# Antibody edits against a ribosomal RNA methyltransferase

An arginine on a helix is the most distinctive residue of this site, a positive charge among lysines, histidines and a few greasy side chains. The target is ribosomal RNA large subunit methyltransferase I from Desulfovibrionaceae, possibly only one domain of it. The binder is an antibody Fv, a VH paired with a VL. All structures and outcomes here are computed by a prediction model; no assay has tested them.

Target sequence: MQELKDSGAQFDTICVDPPAFIKRKKAFKEGLSAYQRVNKLAMDLVVDGGIVTSCSCSQHLSAQDLNRVLLHAASKSKTRIQTLIQGHQGPDHPVHPAMPETHYLKSYTVRVFKS

Starting binder: VH: DVQLQESGPSLVKPSQTLSLTCSVTGDSVTNNYWSWIRKFPGNRLEYMGYVSVVGNTVYNPSLKSRISITRDTSKNQYYLDLNSVTTEDTATYYCANLERGYWGQGTLVTVSA VL: DIVLTQSPATLSVTPGNSVSLSCRASQSGDDFFHWYQQKSHESPRLLIKAEDQLMSGIPSRFSGSGSGTDFTLSINSVETEDFGMYFCQQDGLSFSTFGGGTKLEIK

Backbone model:
């Protein structure tokens, strides 16, 4: 994403689906910073009124943690956000037993305003 | 109607562990961030730390070797343990959900020989 | 490590007059700033969230403003129930800090 930002590219919609940055409880603070950084870059890259869908499968990051990450990322990007959709793994999307990280899937879809 | 209530001893001797309980009604300790804050004589507030929705903790660096925040989801309670206390730990201790603006009534803990 | 400096430490005011309370951060940050009121023998109460968002049930005579390092709580036409302590809070992603407080008292 940083290379795209440096080129001046702009996007109408970005999906942020990073790896689990928080693998253990004691990595919580460092992982929050990583989630905030990637979401800040996404907010920097979308156009005014653009859409960011932010996802996490970390068992150590709650939906409320992700919401806080998004609020702070927007503040650092000098943007405002409006939550349009909050997503979770629903009962009609079966969880694969061999992929336990899918049990913790959560997402927010937000509209980003640049002024 | 969310209520938070602190409980525990009002007097602790130096070098002992200060242990407090926050009982939460009207909300789940698994749904929000749950914090401990203290107010010293002279009205200064200090944020001590929190436990997250999934049980992660973040502590004030000035307390990091002495503080532990834990929870019991079956009792809907969370706890403060502060080790090796001194008279400078005398304060009113609050449990709180700062995001929602809920505070307990506070409990004065005096550290004295 | 952000230090919040609130000024003045004590502010004496006659009811009906307007006042402004200052909170200054030692570093420019992109964290959120909140304001709390604490009356005698009560727990703190959240007044203003995120610099300028008035909480439900708080009288409209309270307002917040500021950005960067300088934040202000304004009370238009102070009422007798407004006397007490006022604290600002810097709300960071992983940690928070409180200011030293301003005591608002009757003149």
């Amino acid at each position: 994403m940083q290379e795209l930002k440096d080129s001046g590219a702009q996007f109408d919609t970005i999906c942020v689906d990073p790896p689990a940055f928080i693998k253990r409880k004691k990595a919580f603070k460092e992982g929050l910073s990583a989630y905030q950084r990637v979401n800040k870059l996404a907010m920097d890259l979308v156009v005014d009124g653009g859409i960011v869908t932010s996802c996490s499968c970390s068992q150590h990051l709650s939906a409320q943690d992700l919401n806080r990450v998004l609020l702070h990322a927007a503040s650092k990007s000098k943007t405002r956000i409006q939550t349009l959709i909050q997503g979770h793994q629903g009962p009609d999307h079966p969880v694969h037993p061999a992929m336990p990280e899918t049990h913790y899937l959560k997402s927010y879809t937000v509209r980003v305003f640049k002024s | 109607d969310v209520q938070l209530q602190e409980s525990g001893p009002s007097l602790v001797k130096p070098s002992q562990t200060l242990s407090l309980t926050c009982s939460v009604t009207g909300d789940s300790v698994t749904n929000n961030y749950w914090s401990w804050i203290r107010k010293f004589p002279g009205n200064r507030l200090e944020y001590m730390g929190y436990v997250s929705v999934v049980g992660n903790t973040v502590y004030n660096p000035s307390l990091k070797s002495r503080i532990s925040i834990t929870r019991d989801t079956s009792k809907n309670q969370y706890y403060l343990d502060l080790n090796s206390v001194t008279t400078e730990d005398t304060a009113t201790y609050y449990c709180a959900n700062l995001e929602r603006g809920y505070w307990g009534q506070g409990t004065l803990v005096t550290v004295s020989a | 490590d952000i230090v919040l400096t609130q000024s003045p430490a004590t502010l004496s005011v006659t009811p009906g007059n307007s006042v402004s309370l200052s909170c200054r951060a030692s570093q420019s940050g992109d964290d959120f700033f909140h304001w709390y009121q604490q009356k005698s023998h009560e727990s703190p109460r959240l007044l203003i969230k995120a610099e300028d968002q008035l909480m439900s049930g708080i009288p409209s005579r309270f307002s917040g403003s500021g950005s960067g390092t300088d934040f202000t709580l304004s009370i238009n036409s102070v009422e007798t129930e407004d006397f007490g302590m006022y604290f600002c809070q810097q709300d960071g992603l992983s940690f928070s800090t409180f200011g030293g407080g301003t005591k608002l008292e009757i003149k």

Residues are counted straight along each chain shown, not by an antibody numbering scheme.

The arginine is target R68. In the starting design, VL D91 forms a salt bridge with it and VH Y33 packs on it while hydrogen-bonding to target D65. VL L93 fills a pocket made by target L32, Q36, R68, V69 and H72. VH Y50, N56 and V58 lie on target F28, and VL D30 pairs with target K78. Each trial edits the parent sequence, the best design so far, and its edits are kept only if the prediction improves.

## 1. VH N31->R

The edit N31->R, in CDR-H1, is predicted to be harmless: it ranks about level with the parent sequence, which stays. N31 only grazes target Q64, and R31 does the same. With so little contact at stake, even a new positive charge probably has little to change.

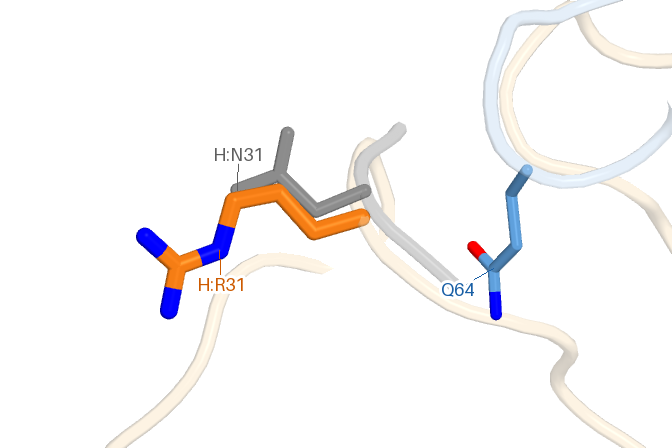
VH N31->R in close-up, with the old side chain gray, the new one orange and target Q64 blue. Throughout, dashed lines are the polar contacts of just the one model drawn; a bond that most other predictions lack is treated as absent in the text.

## 2. VH Y33->S, VH V58->I, VL L93->G

Together, Y33->S, V58->I and L93->G are predicted to destabilize the complex severely, and the parent sequence stands. Y33 hydrogen-bonds to D65 and packs on R68, V58 covers F28, and L93 fills its pocket. The model cannot place the variant reliably, so its new contacts are unknown. Glycine has no side chain to fill a pocket, a likely part of the loss, but the three edits cannot be separated.

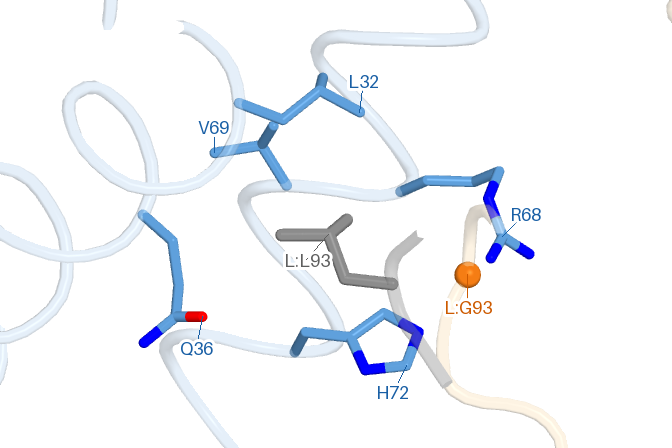
VL L93->G laid onto the parent's pose, with target L32, Q36, R68, V69 and H72.

## 3. VH N56->S, VL D30->G, VL L93->G

By the score, the trio N56->S, D30->G and L93->G is far inferior to the parent sequence, which is retained. N56 packs on K25 and F28 and hydrogen-bonds to the backbone of H60; D30 forms the salt bridge with K78; L93 sits in its pocket. No dependable pose emerges for the variant. D30->G removes a negative charge facing a lysine, which may contribute, though no single edit can be blamed.

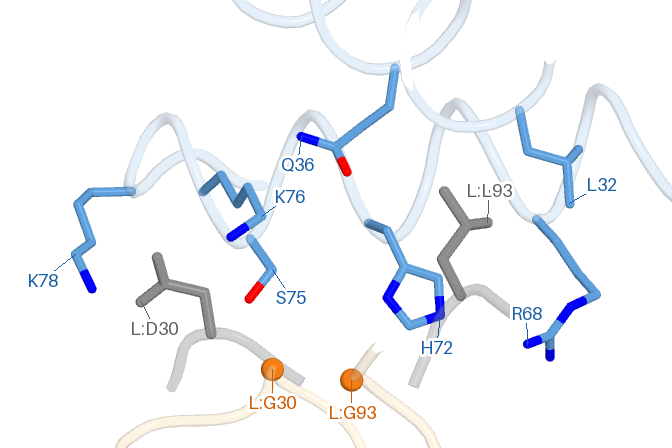
VL L93->G and D30->G laid onto the parent's pose, with target L32, Q36, R68, H72, S75, K76 and K78.

## 4. VH Y33->G, VH S52->Q, VL D30->Y

Predicted binding is much weaker with Y33->G, S52->Q and D30->Y, so none is adopted. Y33 contacts Q64, D65 and R68, D30 pairs with K78, and S52 merely brushes F28 and D65. The variant's placement is again uncertain. Losing the whole tyrosine side chain at VH 33 plausibly hurts, but the trial does not isolate it.

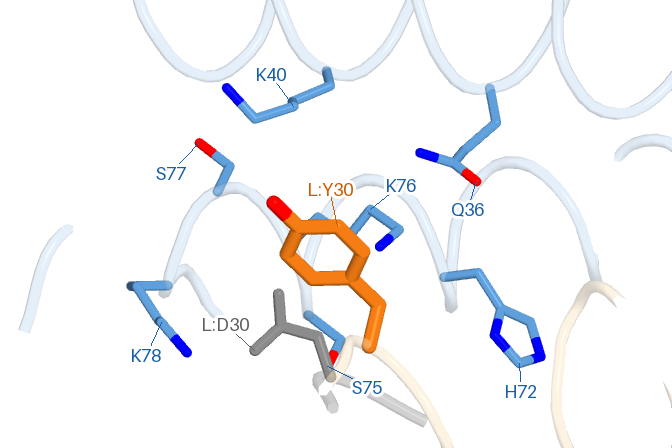
VL D30->Y laid onto the parent's pose, with target Q36, K40, H72, S75, K76, S77 and K78.

## 5. VH E99->D

The CDR-H3 edit E99->D is predicted to diminish binding, and E99 remains. E99 has no lasting contact with the target in this parent, and D99 has no reliably modelled one. Aspartate keeps the charge on a shorter side chain, but the contacts do not explain the drop.

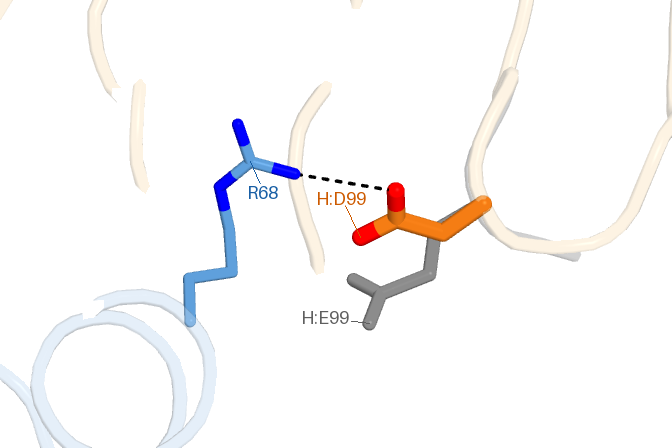
VH E99->D, with target R68.

## 6. VH N31->D, VL D30->H, VL D91->H

As a set, N31->D, D30->H and D91->H are predicted to stabilize the complex, and all three carry forward. VH D31 still only grazes Q64. VL H30 gives up the salt bridge with K78 for light touches on S75 and K76, and VL H91 gives up the one with R68. Elsewhere, VH E99 now forms a salt bridge with R68, VH Y50 hydrogen-bonds to it, and VL D31 pairs with K76. The arginine thus keeps an acidic partner, now from VH, which may offset the lost pairs.

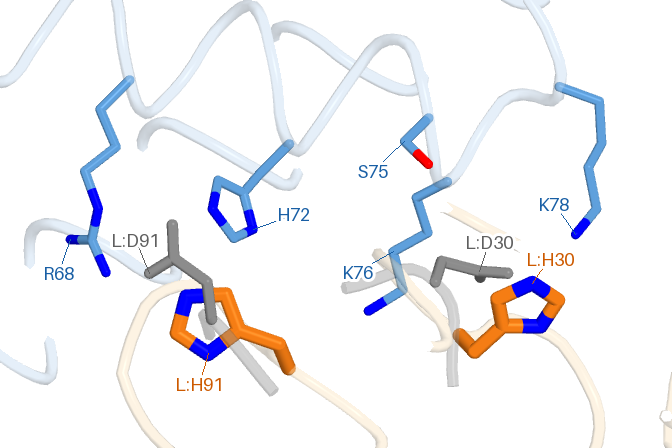
VL D30->H and D91->H, with target R68, H72, S75, K76 and K78.

## 7. VH V53->T, VH N56->Y, VH E99->D

The combination V53->T, N56->Y and E99->D is superior by the score and becomes the parent sequence. T53 hydrogen-bonds to S62 and D65, where V53 only packed on Q64. Y56 spreads over K25, F28 and H60 and hydrogen-bonds to H60. D99 keeps the salt bridge with R68 and also packs on it. Y50 loses its hydrogen bond to R68, and V58 its packing on F28. The larger aromatic side chain at VH 56 probably helps, but credit belongs to the set.

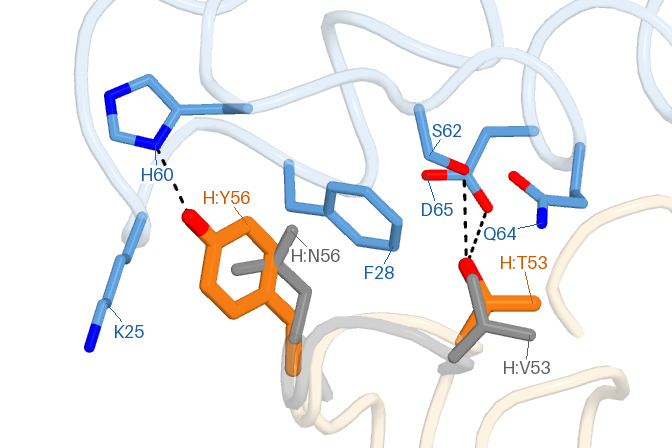
VH N56->Y and V53->T, with target K25, F28, H60, S62, Q64 and D65.

## 8. VH Y33->S, VH Y50->F, VL F32->W

Y33->S, Y50->F and F32->W prove very harmful in the prediction, and the parent sequence holds. S33 still packs on R68 but loses D65 entirely. F50 only skims F28, which Y50 packed against. W32 keeps H72 and S75 and adds L71, while D99 gains a hydrogen bond to H72. The small serine's loss of D65 is a plausible cost, though the edits remain entangled.

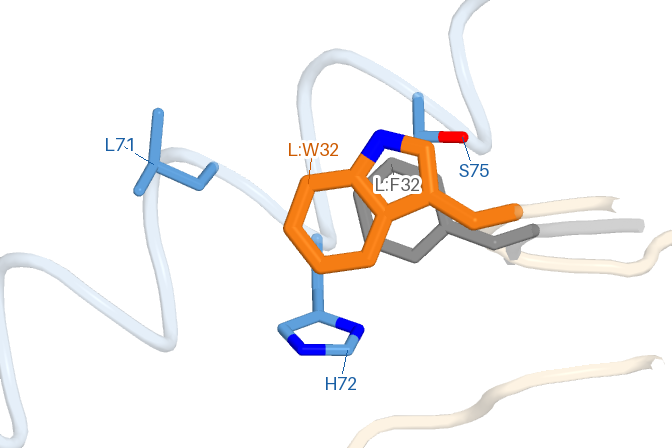
VL F32->W, with target L71, H72 and S75.

## 9. VH Y56->R, VH D99->T, VL S94->N

With Y56->R, D99->T and S94->N, the complex is predicted to be strongly destabilized; all three are dropped. Y56 covers K25, F28 and H60, D99 pairs with R68, and S94 packs on K29. The model gives no trustworthy position for the replacements. Threonine cannot supply the negative charge that R68 meets in the parent, one probable cost among three edits.

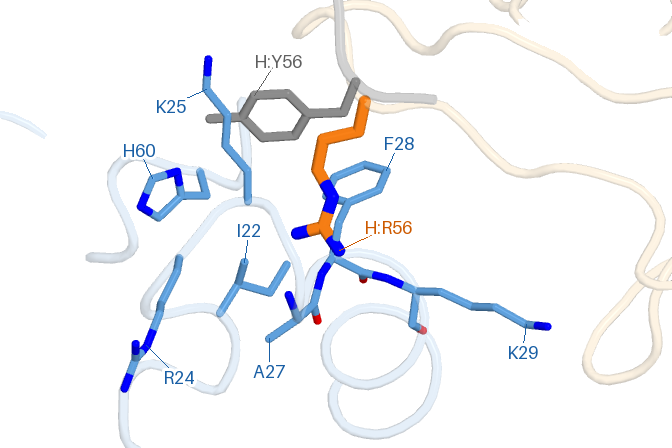
VH Y56->R laid onto the parent's pose, with target I22, R24, K25, A27, F28, K29 and H60.

## 10. VH Y33->N, VH D99->M, VL G92->N

Y33->N, D99->M and G92->N are together predicted to diminish binding greatly, leaving the parent unchanged. Y33 bonds to D65 and packs on R68, D99 holds R68 by charge, and G92 lightly touches R68 and H72. The new contacts cannot be read with confidence. Methionine is uncharged, so it cannot replace the salt bridge, but the share of each edit is unknown.

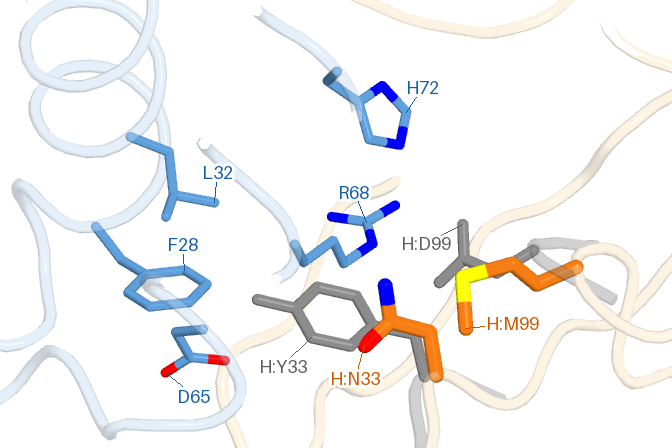
VH Y33->N and D99->M laid onto the parent's pose, with target F28, L32, D65, R68 and H72.

## 11. VL H30->D

Restoring the starting residue with H30->D is, on its own, predicted to be very harmful, so H30 stays. H30 barely meets K76, whereas D30 forms a salt bridge with R37 and a backbone hydrogen bond to Q36. Meanwhile Y50 loses its packing on F28, and V58 its packing on K29. The new charge pair evidently does not compensate in the model; the contacts do not fully explain why.

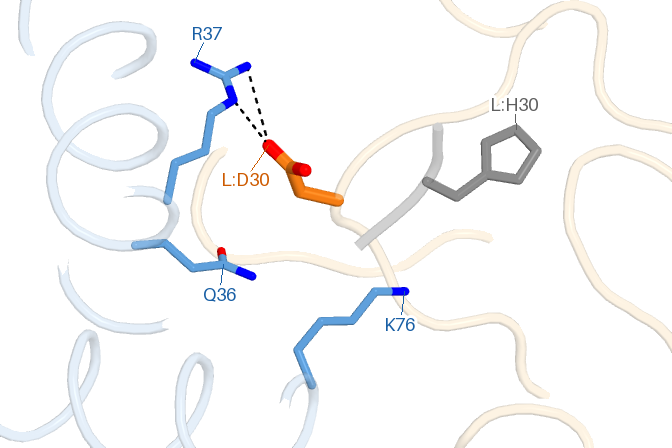
VL H30->D, the old binder laid onto the new pose, with target Q36, R37 and K76.

## 12. VL F32->L

The single edit F32->L is inferior by the score, and F32 is kept. L32 still packs on H72 and S75 and even adds K76. Nearby, however, VL D31 loses hydrogen bonds to Q36 and H72. Leucine is greasy but lacks an aromatic ring, which may matter beside H72.

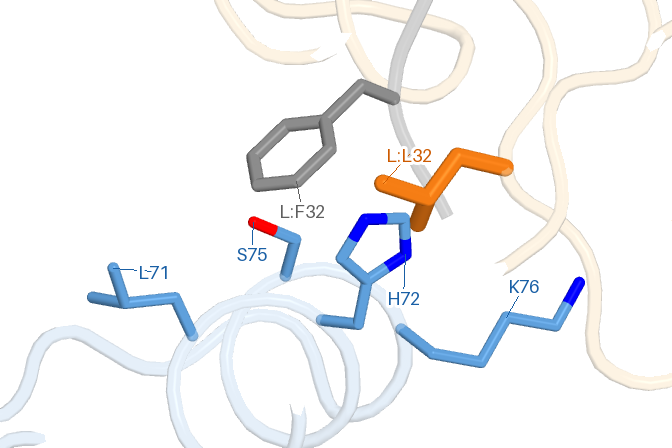
VL F32->L, with target L71, H72, S75 and K76.

## 13. VL L93->N

L93->N, tested alone, is predicted to weaken binding drastically, and L93 remains. The leucine packs on L32, Q36, R68, V69 and H72, and its backbone hydrogen-bonds to R68. Asparagine's pose is unclear. Its polar side chain is probably a poor substitute beside L32 and V69.

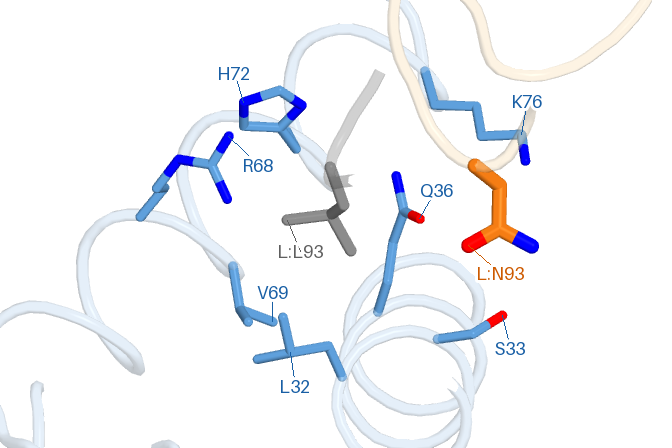
VL L93->N laid onto the parent's pose, with target L32, S33, Q36, R68, V69, H72 and K76.

## 14. VH Y33->R, VH Y56->F, VL G92->V

For Y33->R, Y56->F and G92->V, the prediction is a far less stable complex, and the parent sequence survives. Y33 packs on R68 and bonds to D65; Y56 packs on K25, F28 and H60; G92 makes only slight contact. The variant has no secure placement. An arginine at VH 33 would bring positive charge near R68, a possible penalty, but the bundle hides its size.

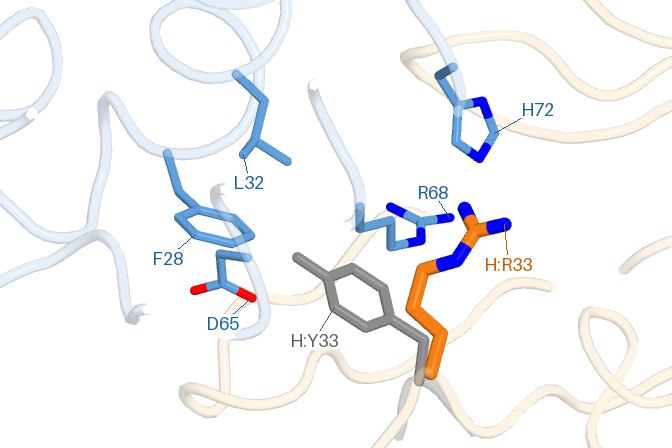
VH Y33->R laid onto the parent's pose, with target F28, L32, D65, R68 and H72.

## 15. VH V54->Y

V54->Y, in CDR-H2, is predicted to boost binding by itself and joins the parent sequence. V54 only brushes H60, S62 and D65; Y54 packs firmly on H60 and S62. VH N32 also gains a backbone hydrogen bond to Q64. The larger aromatic side chain likely explains the added contact.

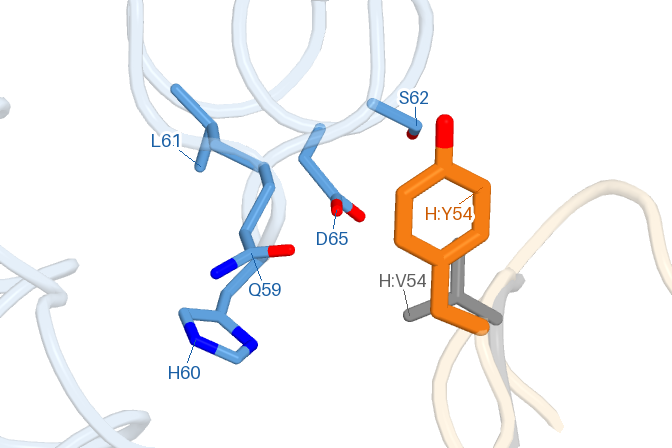
VH V54->Y, with target Q59, H60, L61, S62 and D65.

## 16. VH D31->N, VL H91->D, VL S94->L

Predicted binding is weaker with D31->N, H91->D and S94->L, and none is kept. In this parent, VH D31 hydrogen-bonds to Q64 and packs on it; N31 only grazes it. D91 touches R68 and H72 as lightly as H91 did, without regaining the starting salt bridge. L94 keeps K29 and adds L32. The weakened hold on Q64 may count, but the cause is not isolated.

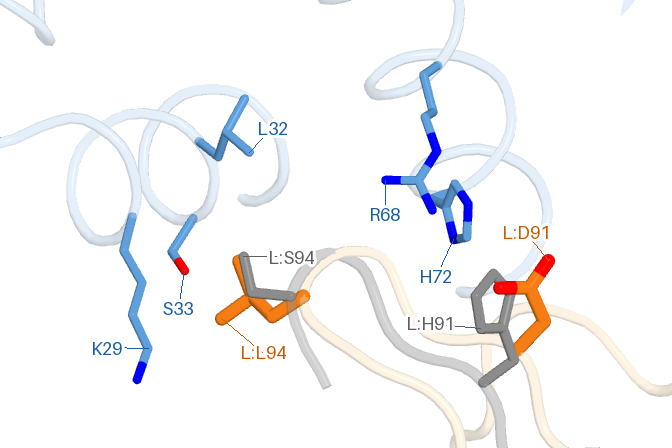
VL S94->L and H91->D, with target K29, L32, S33, R68 and H72.

## 17. VH Y54->S, VL H30->Y, VL G92->Y

Y54->S, H30->Y and G92->Y leave the prediction essentially level, so the parent sequence stays. S54 gives up the packing on H60 and S62, as its small size would suggest. Y30 and Y92 touch the target as lightly as the residues they replace. D99 gains a hydrogen bond to H72, while Y50 loses F28. Gains and losses may cancel, but the contacts cannot show how.

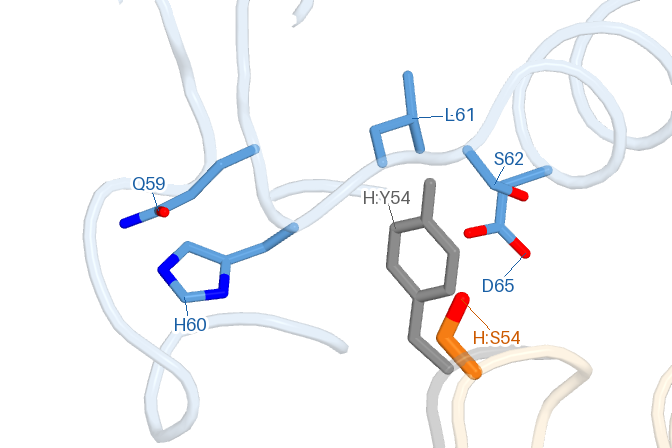
VH Y54->S, with target Q59, H60, L61, S62 and D65.

## 18. VH Y33->W, VH Y56->H, VL F32->I

Y33->W, Y56->H and F32->I are jointly predicted to be very harmful, and all are rejected. W33 keeps its hydrogen bond to D65 and its packing on R68, and adds F28 and L32. H56 keeps its packing but loses the hydrogen bond to H60. I32 holds H72 but drops L71 and S75. The smaller, non-aromatic isoleucine may cost contact; the extra reach of W33 does not rescue the set.

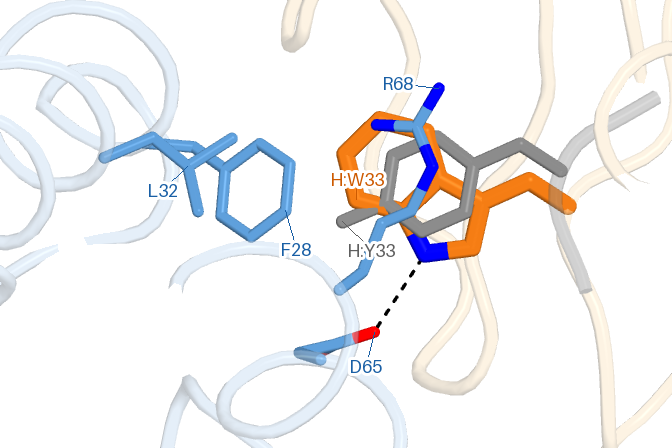
VH Y33->W, with target F28, L32, D65 and R68.

## The best design

The overall best is the design from trial 15. It carries N31->D, V53->T, V54->Y, N56->Y and E99->D in VH, and D30->H and D91->H in VL. It is predicted to bind far better than the start, with moderate confidence in its interface.

Final binder: VH: DVQLQESGPSLVKPSQTLSLTCSVTGDSVTDNYWSWIRKFPGNRLEYMGYVSTYGYTVYNPSLKSRISITRDTSKNQYYLDLNSVTTEDTATYYCANLDRGYWGQGTLVTVSA VL: DIVLTQSPATLSVTPGNSVSLSCRASQSGHDFFHWYQQKSHESPRLLIKAEDQLMSGIPSRFSGSGSGTDFTLSINSVETEDFGMYFCQQHGLSFSTFGGGTKLEIK

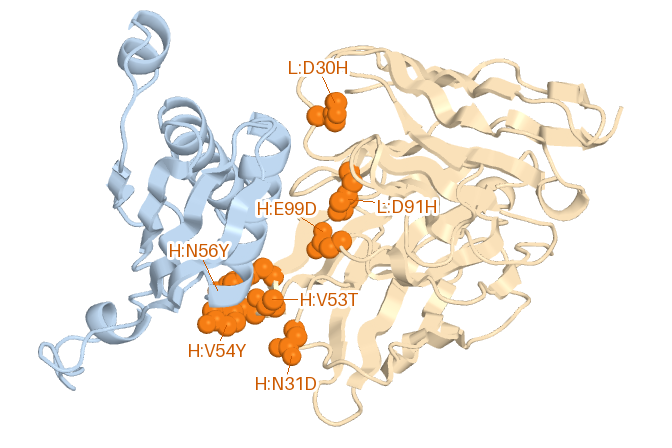
The whole final complex, target pale blue and binder pale orange, with side chains that differ from the start as orange spheres.

## What this target wants from a binder

The predictions favor a greasy leucine at VL 93, in the pocket beside R68. Asparagine alone fails badly there, and glycine appears only in failing sets. They also favor phenylalanine at VL 32: leucine alone is worse, while tryptophan and isoleucine fare badly only in company.

R68 seems to want an acidic partner from VH 99. Aspartate succeeds there as part of a set, though alone in the starting design it is worse; threonine and methionine fall in failing sets. Tyrosine at VH 33 is worth keeping for D65 and R68, since serine, glycine, asparagine, arginine and tryptophan all sit in strongly losing sets, none tested alone.

Around H60, tyrosines at VH 54 and 56 look favorable. The first helps alone, though a set containing serine there breaks even; the second arrives in a winning set, and arginine, phenylalanine and histidine in its place all belong to losing ones.

At VL 30, histidine suits the improved design and a return to aspartate is strongly disfavored, even though lysines lie nearby. The broader caution is to avoid emptying the leucine pocket, stripping the acid from R68, or assuming that a new salt bridge or a larger side chain must improve the whole interface.